The target is a helix-turn-helix protein from Micromonosporaceae.

Target sequence: MLEHFAEELRLARATAGMSQAALAEALSYSGALVAKVETSERRPSLDFARRCDAVFQADGRFERIQRRISRETVVPWFRDWAGIEQETTALRWFEPLCVPGLLQTEGYARALLTGGGLFAPDEIEQQVSTRLDRQALLARDRPPLLTALIDEHVLRRTVGGPEVMREQIQHLVKLGSAFPRVRIQVVPTSAGAYVGLGGPFVIASAASGKVCLVPVRLLG

Starting nanobody, numbered sequentially along the chain: QVQLVESVGGLVQPGDSLRLSCAASGPYFEMLNVAWFRQVPGKEREFVSHIRYNDKTQYADSVEGRFTISRDSAKRTVYLQMNTLAPEDTAAYYCAAVVSFRRTLVKPSQYASWGQGTLVTVSS

Computed backbone of the complex, before any changes:
Amino acid sequence: MLEHFAEELRLARATAGMSQAALAEALSYSGALVAKVETSERRPSLDFARRCDAVFQADGRFERIQRRISRETVVPWFRDWAGIEQETTALRWFEPLCVPGLLQTEGYARALLTGGGLFAPDEIEQQVSTRLDRQALLARDRPPLLTALIDEHVLRRTVGGPEVMREQIQHLVKLGSAFPRVRIQVVPTSAGAYVGLGGPFVIASAASGKVCLVPVRLLG
Amino acid sequence: QVQLVESVGGLVQPGDSLRLSCAASGPYFEMLNVAWFRQVPGKEREFVSHIRYNDKTQYADSVEGRFTISRDSAKRTVYLQMNTLAPEDTAAYYCAAVVSFRRTLVKPSQYASWGQGTLVTVSS
């Protein structure tokens, strides 16, 4: 999506007959920033995208692209990470489709996101990086109690080939044995219907007693 | 919070061996990735070796074949056996640790906890 925004911006600017400097003046941004957005070196802000729509009369086109960039890059649940980290005492993760993102190896996460076909290579690497960085939650001084209910079929699907999947399964076993506050449970097919069949979600509990239901973003 | 304490280094002659240890206190030793970095004054910290939580190892090209990293879970200690030392191995050696599931952990910025460092001098 980042490159898509850059190309649409280049095309709109060329169609309007504007230099990067002229566009920067019209947007009230620096020429350096415009150049970096057009080369996909910087992310457009929502404000930047809205101003592009106004300058080019694009009927919200740039804002819609930008909103997809934001969704694909940062899960809203994790945007306030420091505040959520300090308040969260328990996470209950119901996952019928893939290994929960907090429990994914790098190889599994990359294979899963690559196979989805929805992301460019640089977007995949950024999503992998963000997901792996989030896992610091497990290592903080007072980590939340993480209970992951993983559907049996998640473990039977070979993601990334046998070696990647074997490493991922071994990783789940090690997490469950090494982290006393990580509990991994498998929902067998014989259990029939359960709440996870409605799609993945996370229930986050805070020390204050607040409880939040958080939808899991695409692929964990 | 993980705390790391390195052994005392030393002054050795070319060709000698030396073993450094890094004792870890704090939670989740079994899930720690532990690395050794070294630094010569005026230069950036250089990756030497790491041992990942799953016991896979990696070495910088300059030390591969001469250095061996290992872990003793009972003692909560990571060792760096340095054989065939040469004057270019003279540096301050730092132990570093992080809980991470990445396969490649060769940059200092990837590590959360650091020891105080220990000096190894190989006489010229």
């Amino acid at each position: 999506m980042l490159e898509h925004f850059a190309e649409e911006l280049r095309l709109a600017r060329a169609t309007a007959g504007m230099s990067q400097a002229a566009l920067a003046e019209a947007l009230s941004y620096s020429g350096a920033l415009v150049a970096k957005v057009e080369t996909s070196e910087r992310r457009p802000s929502l404000d930047f995208a809205r101003r592009c729509d106004a300058v080019f009369q694009a009927d919200g086109r740039f804002e819609r692209i930008q909103r997809r960039i934001s969704r694909e890059t940062v899960v809203p649940w994790f945007r306030d990470w420091a505040g959520i980290e300090q308040e969260t005492t328990a996470l209950r993760w119901f996952e019928p489709l893939c290994v929960p993102g907090l429990l994914q190896t790098e190889g599994y996460a990359r294979a899963l996101l690559t196979g989805g076909g929805l992301f460019a290579p640089d977007e995949i690497e950024q999503q992998v990086s963000t997901r792996l960085d989030r896992q610091a939650l497990l290592a903080r001084d007072r980590p939340p109690l993480l209970t992951a209910l993983i559907d049996e079929h998640v473990l039977r699907r070979t993601v990334g080939g046998p070696e990647v999947m074997r490493e991922q399964i071994q990783h789940l076993v090690k997490l469950g044995s090494a982290f006393p506050r990580v509990r991994i449970q498998v929902v067998p097919t014989s259990a029939g219907a359960y709440v996870g069949l409605g799609g993945p979600f996370v229930i986050a509990s805070a020390a204050s007693g607040k409880v939040c239901l958080v939808p899991v973003r695409l692929l964990g | 919070q993980v705390q790391l304490v390195e052994s005392v280094g030393g002054l050795v002659q070319p060709g000698d061996s030396l073993r450094l240890s890094c004792a870890a206190s704090g939670p989740y030793f079994e899930m720690l990735n532990v690395a050794w970095f070294r630094q010569v004054p005026g230069k950036e910290r250089e990756f030497v070796s790491h041992i990942r939580y799953n016991d896979k190892t990696q070495y910088a090209d300059s030390v591969e074949g001469r250095f061996t990293i290992s872990r003793d879970s009972a003692k909560r200690t990571v060792y760096l056996q340095m054989n065939t030392l040469a004057p270019e191995d003279t540096a301050a050696y730092y132990c570093a640790a992080v809980v991470s599931f990445r396969r490649t952990l060769v940059k200092p910025s990837q590590y959360a906890s650091w020891g105080q460092g220990t000096l190894v001098t190989v006489s010229s």

All structures and outcomes here are computed predictions, not measurements.

## Candidate 1: Y28L

If Y28L is made in the starting nanobody, the first reference, predicted binding goes down. Tyr28 in CDR1 rests against target Ala139 and Phe179. The leucine variant cannot be placed reliably on the target, so a need for the aromatic ring is only an inference. Tyr28 stays.

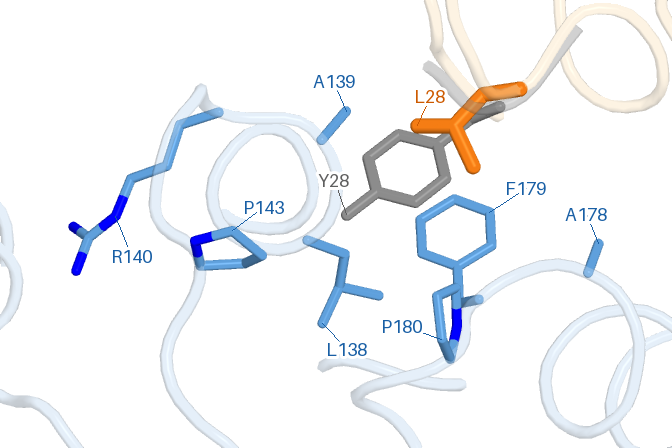
Y28L, with the old side chain gray, the new one orange and target residues, including Ala139 and Phe179, blue. Dashes in these pictures mark polar contacts in a single prediction; a bond that most other predictions lack is treated as absent in the text.

## Candidate 2: V99Y/F101L/R103S

By the model's reckoning, V99Y/F101L/R103S gives a stronger binder than the reference. In CDR3, Tyr99 keeps valine's contact with target Ala139 and also reaches Gln135 and Phe179. Leu101 retains target Gln135 and His171, trading Leu138 and Leu175 for Thr105. Ser103 gives up arginine's salt bridge to target Glu167 but adds a side-chain hydrogen bond to Glu106 alongside the backbone one.

Elsewhere, binder Gln1 meets target Asp141, while binder Tyr53 loses its hydrogen bond to His171 and its packing against Lys174. The wider reach of Tyr99 may help, but no substitution is isolated. All three enter the reference.

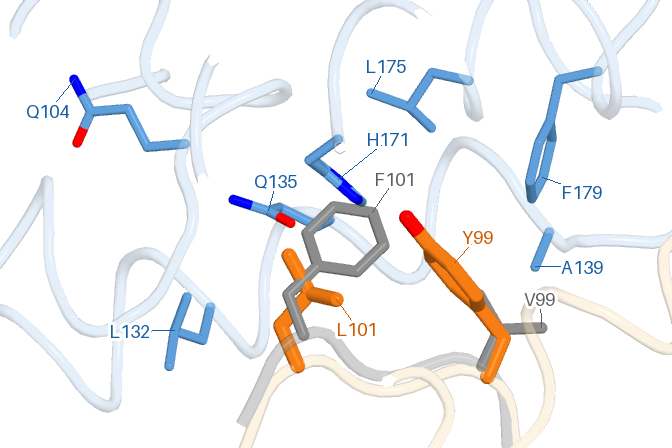
F101L and V99Y near target Gln135, Ala139, His171 and Phe179.

## Candidate 3: Y28D

Against the reference, Y28D is predicted to be worse. Asp28 still touches target Phe179 but loses Ala139, and binder Gln1 leaves target Asp141. A short, charged side chain probably covers this nonpolar patch poorly. Since leucine also falls short, hydrophobicity alone seems insufficient, and Tyr28 is kept.

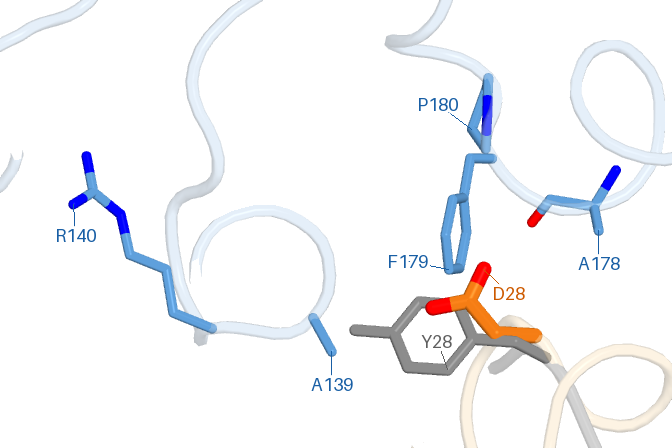
Y28D near target Ala139 and Phe179.

## Candidate 4: Y53W

With Y53W in place, predicted binding rises. In the reference, Tyr53 of CDR2 offers only a backbone hydrogen bond to target Lys174. Tryptophan preserves it and lies against Glu167, Gln170, His171 and Lys174, suggesting that the larger ring better covers this face of the target helix.

Target His171 also gains a contact from binder Met31 and a hydrogen bond from Tyr99, and the backbones of binder Leu101 and target Glu106 form a hydrogen bond. This candidate becomes the reference.

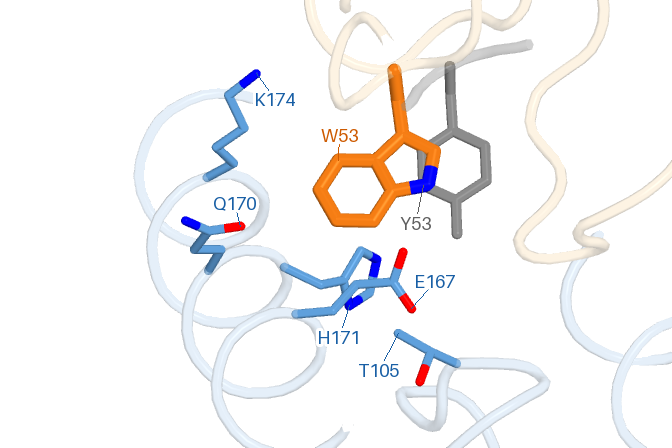
Y53W beside target Glu167, Gln170, His171 and Lys174.

## Candidate 5: E30D/R102S

If E30D/R102S is introduced, modelled binding goes down. Arg102 in CDR3 hydrogen-bonds to target Ser129, lies against Leu132 and forms a salt bridge with Asp133. Serine exchanges all of this for a hydrogen bond to target Glu106, which binder Ser103 also gains.

In CDR1, Glu30 contacts target Ala178, whereas the shorter Asp30 only grazes Lys174, and binder Met31 loses target His171. Removing the long cation at 102 is a plausible cause, although the substitutions are not separated. Neither is kept.

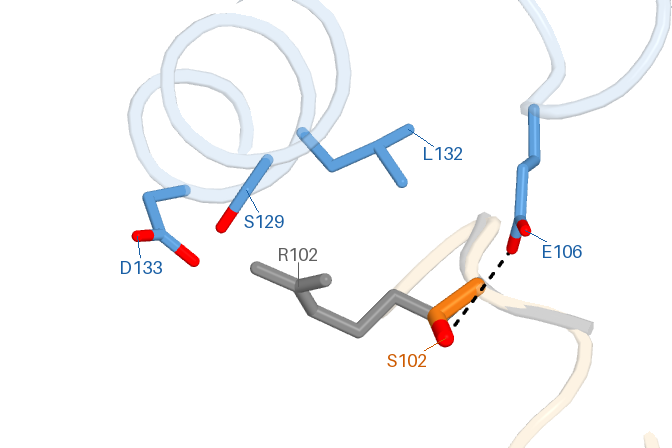
R102S near target Glu106, Ser129, Leu132 and Asp133.

## Candidate 6: K56Q/L101I

The model rates K56Q/L101I a far weaker binder than the reference. Lys56 in CDR2 forms a salt bridge with target Glu167, which neutral glutamine scarcely reaches. Ile101 keeps leucine's packing and adds target Leu132, but loses the backbone hydrogen bond with Glu106. Binder Met31 loses target His171, and Tyr99 loses both Leu138 and its hydrogen bond to His171.

The missing charge, a shift of CDR3 around the β-branched isoleucine, or both could be responsible. The reference is unchanged.

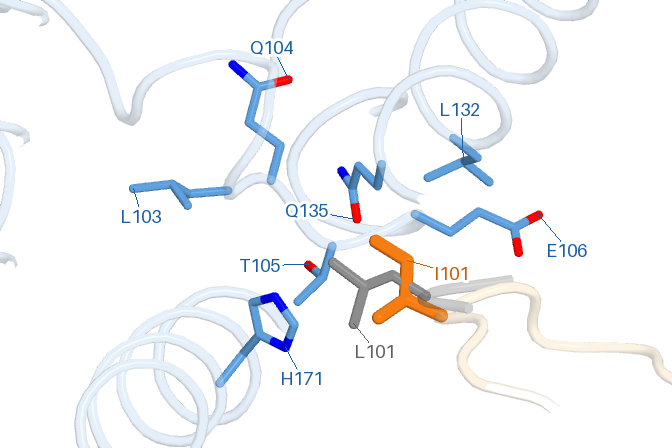
L101I among target Thr105, Glu106, Leu132, Gln135 and His171.

## Candidate 7: W53Q

Compared with the reference, W53Q is computed to be far worse. Gln53 keeps the backbone hydrogen bond to target Lys174 and adds one through its side chain, but tryptophan's packing along the helix disappears. Binder Met31 and Tyr99 lose the same contacts as in the previous candidate. An extra polar bond apparently cannot replace the broad ring, so Trp53 stays.

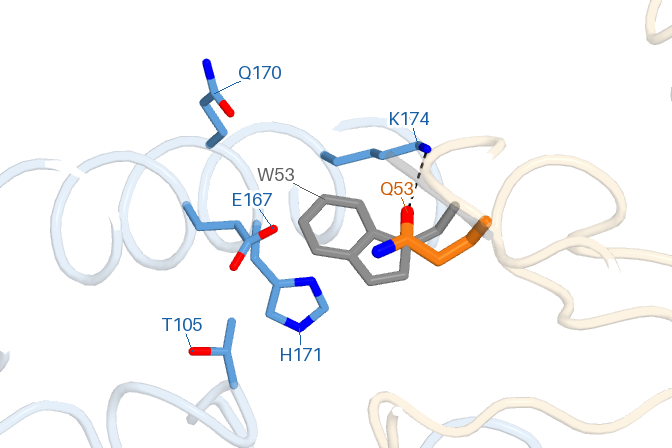
W53Q beside target Glu167, Gln170, His171 and Lys174.

## Candidate 8: S109E

With S109E in place, predicted binding stays about level. Neither serine nor glutamate at this CDR3 position makes a lasting contact with the target, which probably explains why the added charge is tolerated. The substitution is not carried forward.

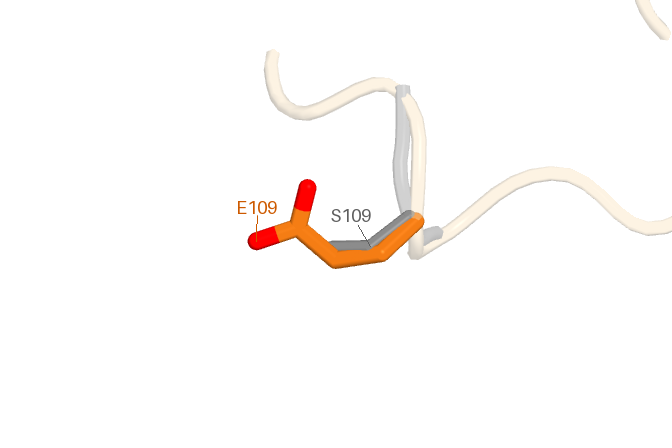
S109E, with no target residue close enough to be drawn.

## Candidate 9: S103R

If S103R is made, expected binding hardly moves. Arg103 keeps the backbone hydrogen bond to target Glu106, packs against that residue and restores the salt bridge with Glu167. Binder Gln1 gains a hydrogen bond to target Asp141. However, binder Lys56 loses its own bridge to Glu167, so one cation may simply replace another at the same carboxylate. The reference retains Ser103.

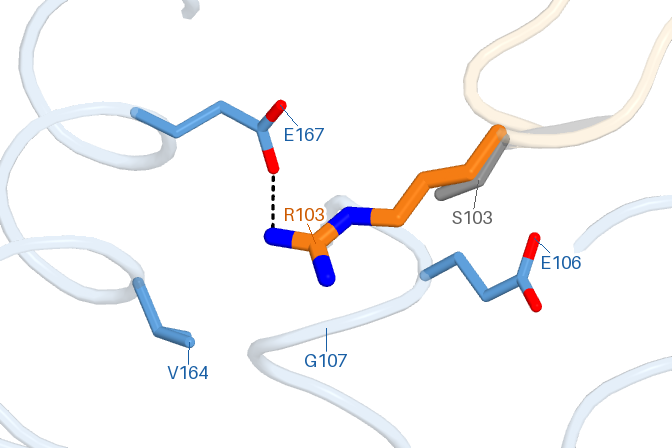
S103R near target Glu106 and Glu167.

## Candidate 10: R102K/A112Q

By the model's estimate, R102K/A112Q binds about as well as the reference. Lys102 preserves the hydrogen bond to target Ser129, the contact with Leu132 and the salt bridge with Asp133, though not arginine's bond to the Ser129 backbone. Either long cation appears to suit this site. Position 112 in CDR3 has no stable target contact before or after.

Binder Trp53 trades target Gln170 for Thr105, and Ser103 gains a hydrogen bond to target Glu106, while Met31 and Tyr99 lose target His171 and Leu138, respectively. The pair is not adopted.

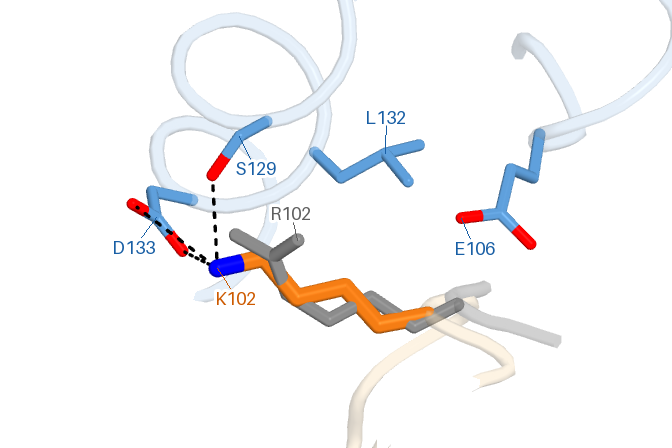
R102K near target Ser129, Leu132 and Asp133.

## Candidate 11: N54S/Y99F/L101F

Set against the reference, N54S/Y99F/L101F is predicted to be worse. Asn54 in CDR2 hydrogen-bonds to target Glu167, whereas Ser54 only brushes Lys174. Phe99 keeps tyrosine's packing but lacks the hydroxyl for bonding to target His171. Phe101 loses target Thr105, and both new rings contact target Leu175.

The added nonpolar contact may not repay the lost hydrogen bonds, but the cost cannot be assigned to one substitution. None is kept.

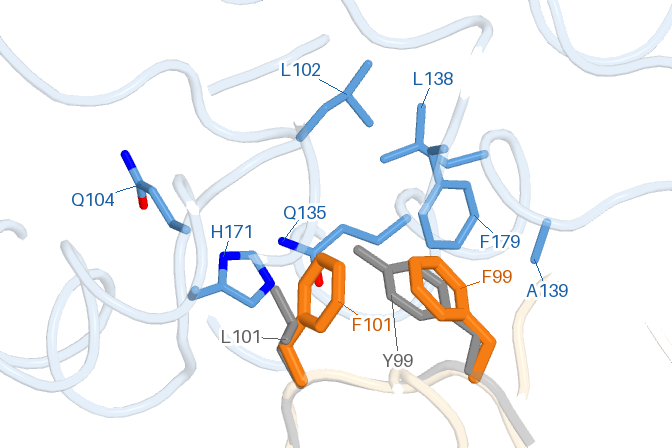
L101F and Y99F near target Gln135, Leu138, His171 and Phe179.

## Candidate 12: N33T/R102K

With N33T/R102K in place, computed binding rises. Neither asparagine nor threonine at 33 in CDR1 touches the target steadily, and Lys102 again engages target Ser129, Leu132 and Asp133. Binder Ser103 gains a hydrogen bond to target Glu106, while Met31 and Tyr99 lose target His171 and Tyr99 also leaves Leu138.

These contacts do not explain the gain. Because R102K made little difference alongside A112Q, an indirect effect of Thr33 on loop shape is possible, though it is not tested alone. Both substitutions enter the reference.

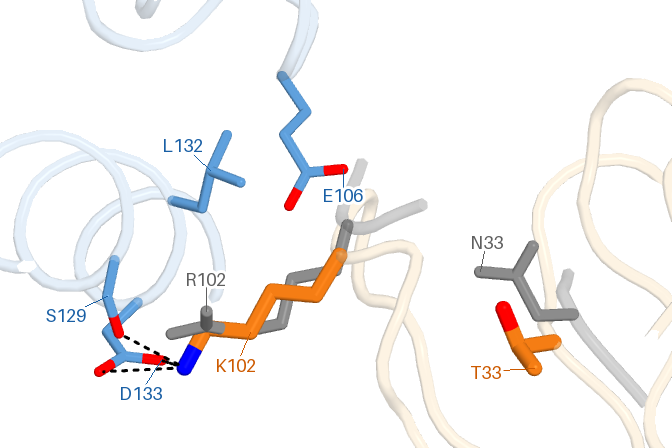
R102K and N33T, with target Glu106, Ser129, Leu132 and Asp133.

## Candidate 13: M31S/Y99Q/S103E

If M31S/Y99Q/S103E is introduced, predicted binding drops sharply. In the reference, Met31 lies against target Lys174, Leu175 and Phe179, Tyr99 covers target Ala139 and Phe179, and Ser103 bonds to target Glu106. The variant has no dependable bound structure, so its contacts are unknown. Stripping nonpolar surface and placing a carboxylate near target Glu106 and Glu167 could both contribute. The reference stands.

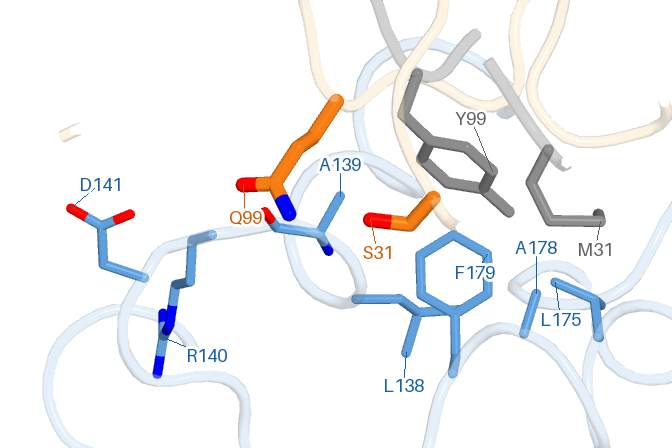
Y99Q and M31S near target Ala139, Leu175 and Phe179.

## Candidate 14: Y28S/Y99W/K102R

The model makes Y28S/Y99W/K102R a far weaker binder than the reference. Ser28 keeps target Phe179 but loses Ala139. Trp99 adds target Leu138 and Leu175 to tyrosine's contacts, and Arg102 regains the bond to the target's Ser129 backbone. Binder Leu101 picks up target Gln135, while Met31 loses target Phe179.

The result fits the earlier losses on replacing Tyr28, although the bulky Trp99 may also displace Met31. None of these substitutions is carried forward.

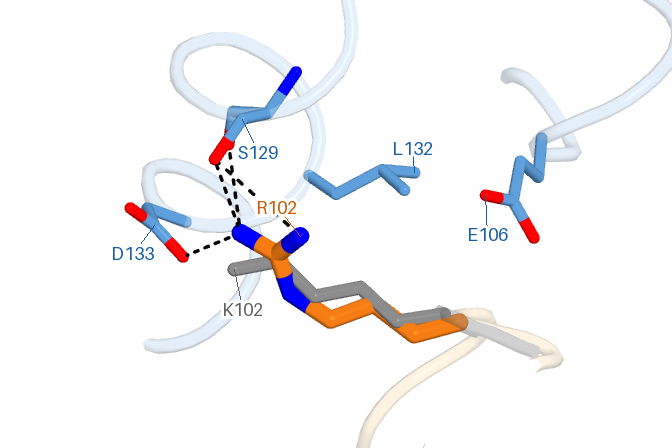
K102R near target Ser129, Leu132 and Asp133.

## Final design and target preferences

The best design is candidate 12, which carries N33T/Y53W/V99Y/F101L/R102K/R103S. It is predicted to bind far better than the start, and its interface is modelled with confidence.

Final sequence: QVQLVESVGGLVQPGDSLRLSCAASGPYFEMLTVAWFRQVPGKEREFVSHIRWNDKTQYADSVEGRFTISRDSAKRTVYLQMNTLAPEDTAAYYCAAVYSLKSTLVKPSQYASWGQGTLVTVSS

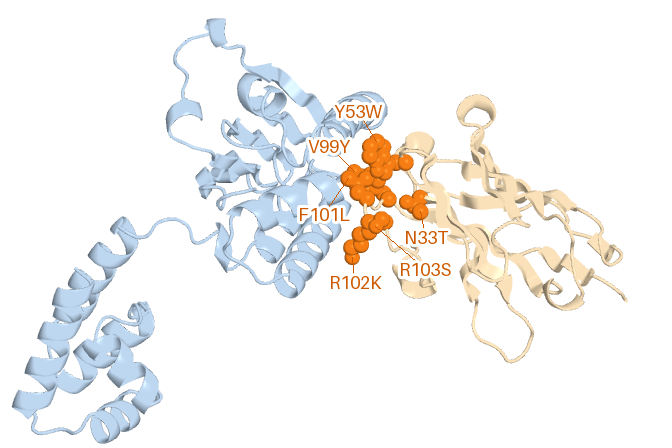
The final complex, with the target pale blue, the binder pale orange and side chains that differ from the start as orange spheres.

The predictions favor large aromatic or nonpolar side chains over target Ala139, Leu175 and Phe179, supplied by binder Tyr28, Met31 and Tyr99. They also favor tryptophan at 53 along the target helix bearing His171 and Lys174, with Leu101 against the same histidine. Single substitutions support Tyr28 and Trp53, whereas the other preferences rest on combined changes.

At the target's acidic residues, the favored partners are cations and hydrogen-bond donors: lysine or arginine at 102 for Asp133, Asn54 and Lys56 for Glu167, and the backbone at 103, with serine or arginine, for Glu106. Thr33 may help indirectly.

The predictions argue against replacing the rings at 28 and 53 with smaller side chains. Less directly, they disfavor small or polar replacements for Met31 and Tyr99, removal of the positive charge at 56 or 102, and an acidic side chain at 103.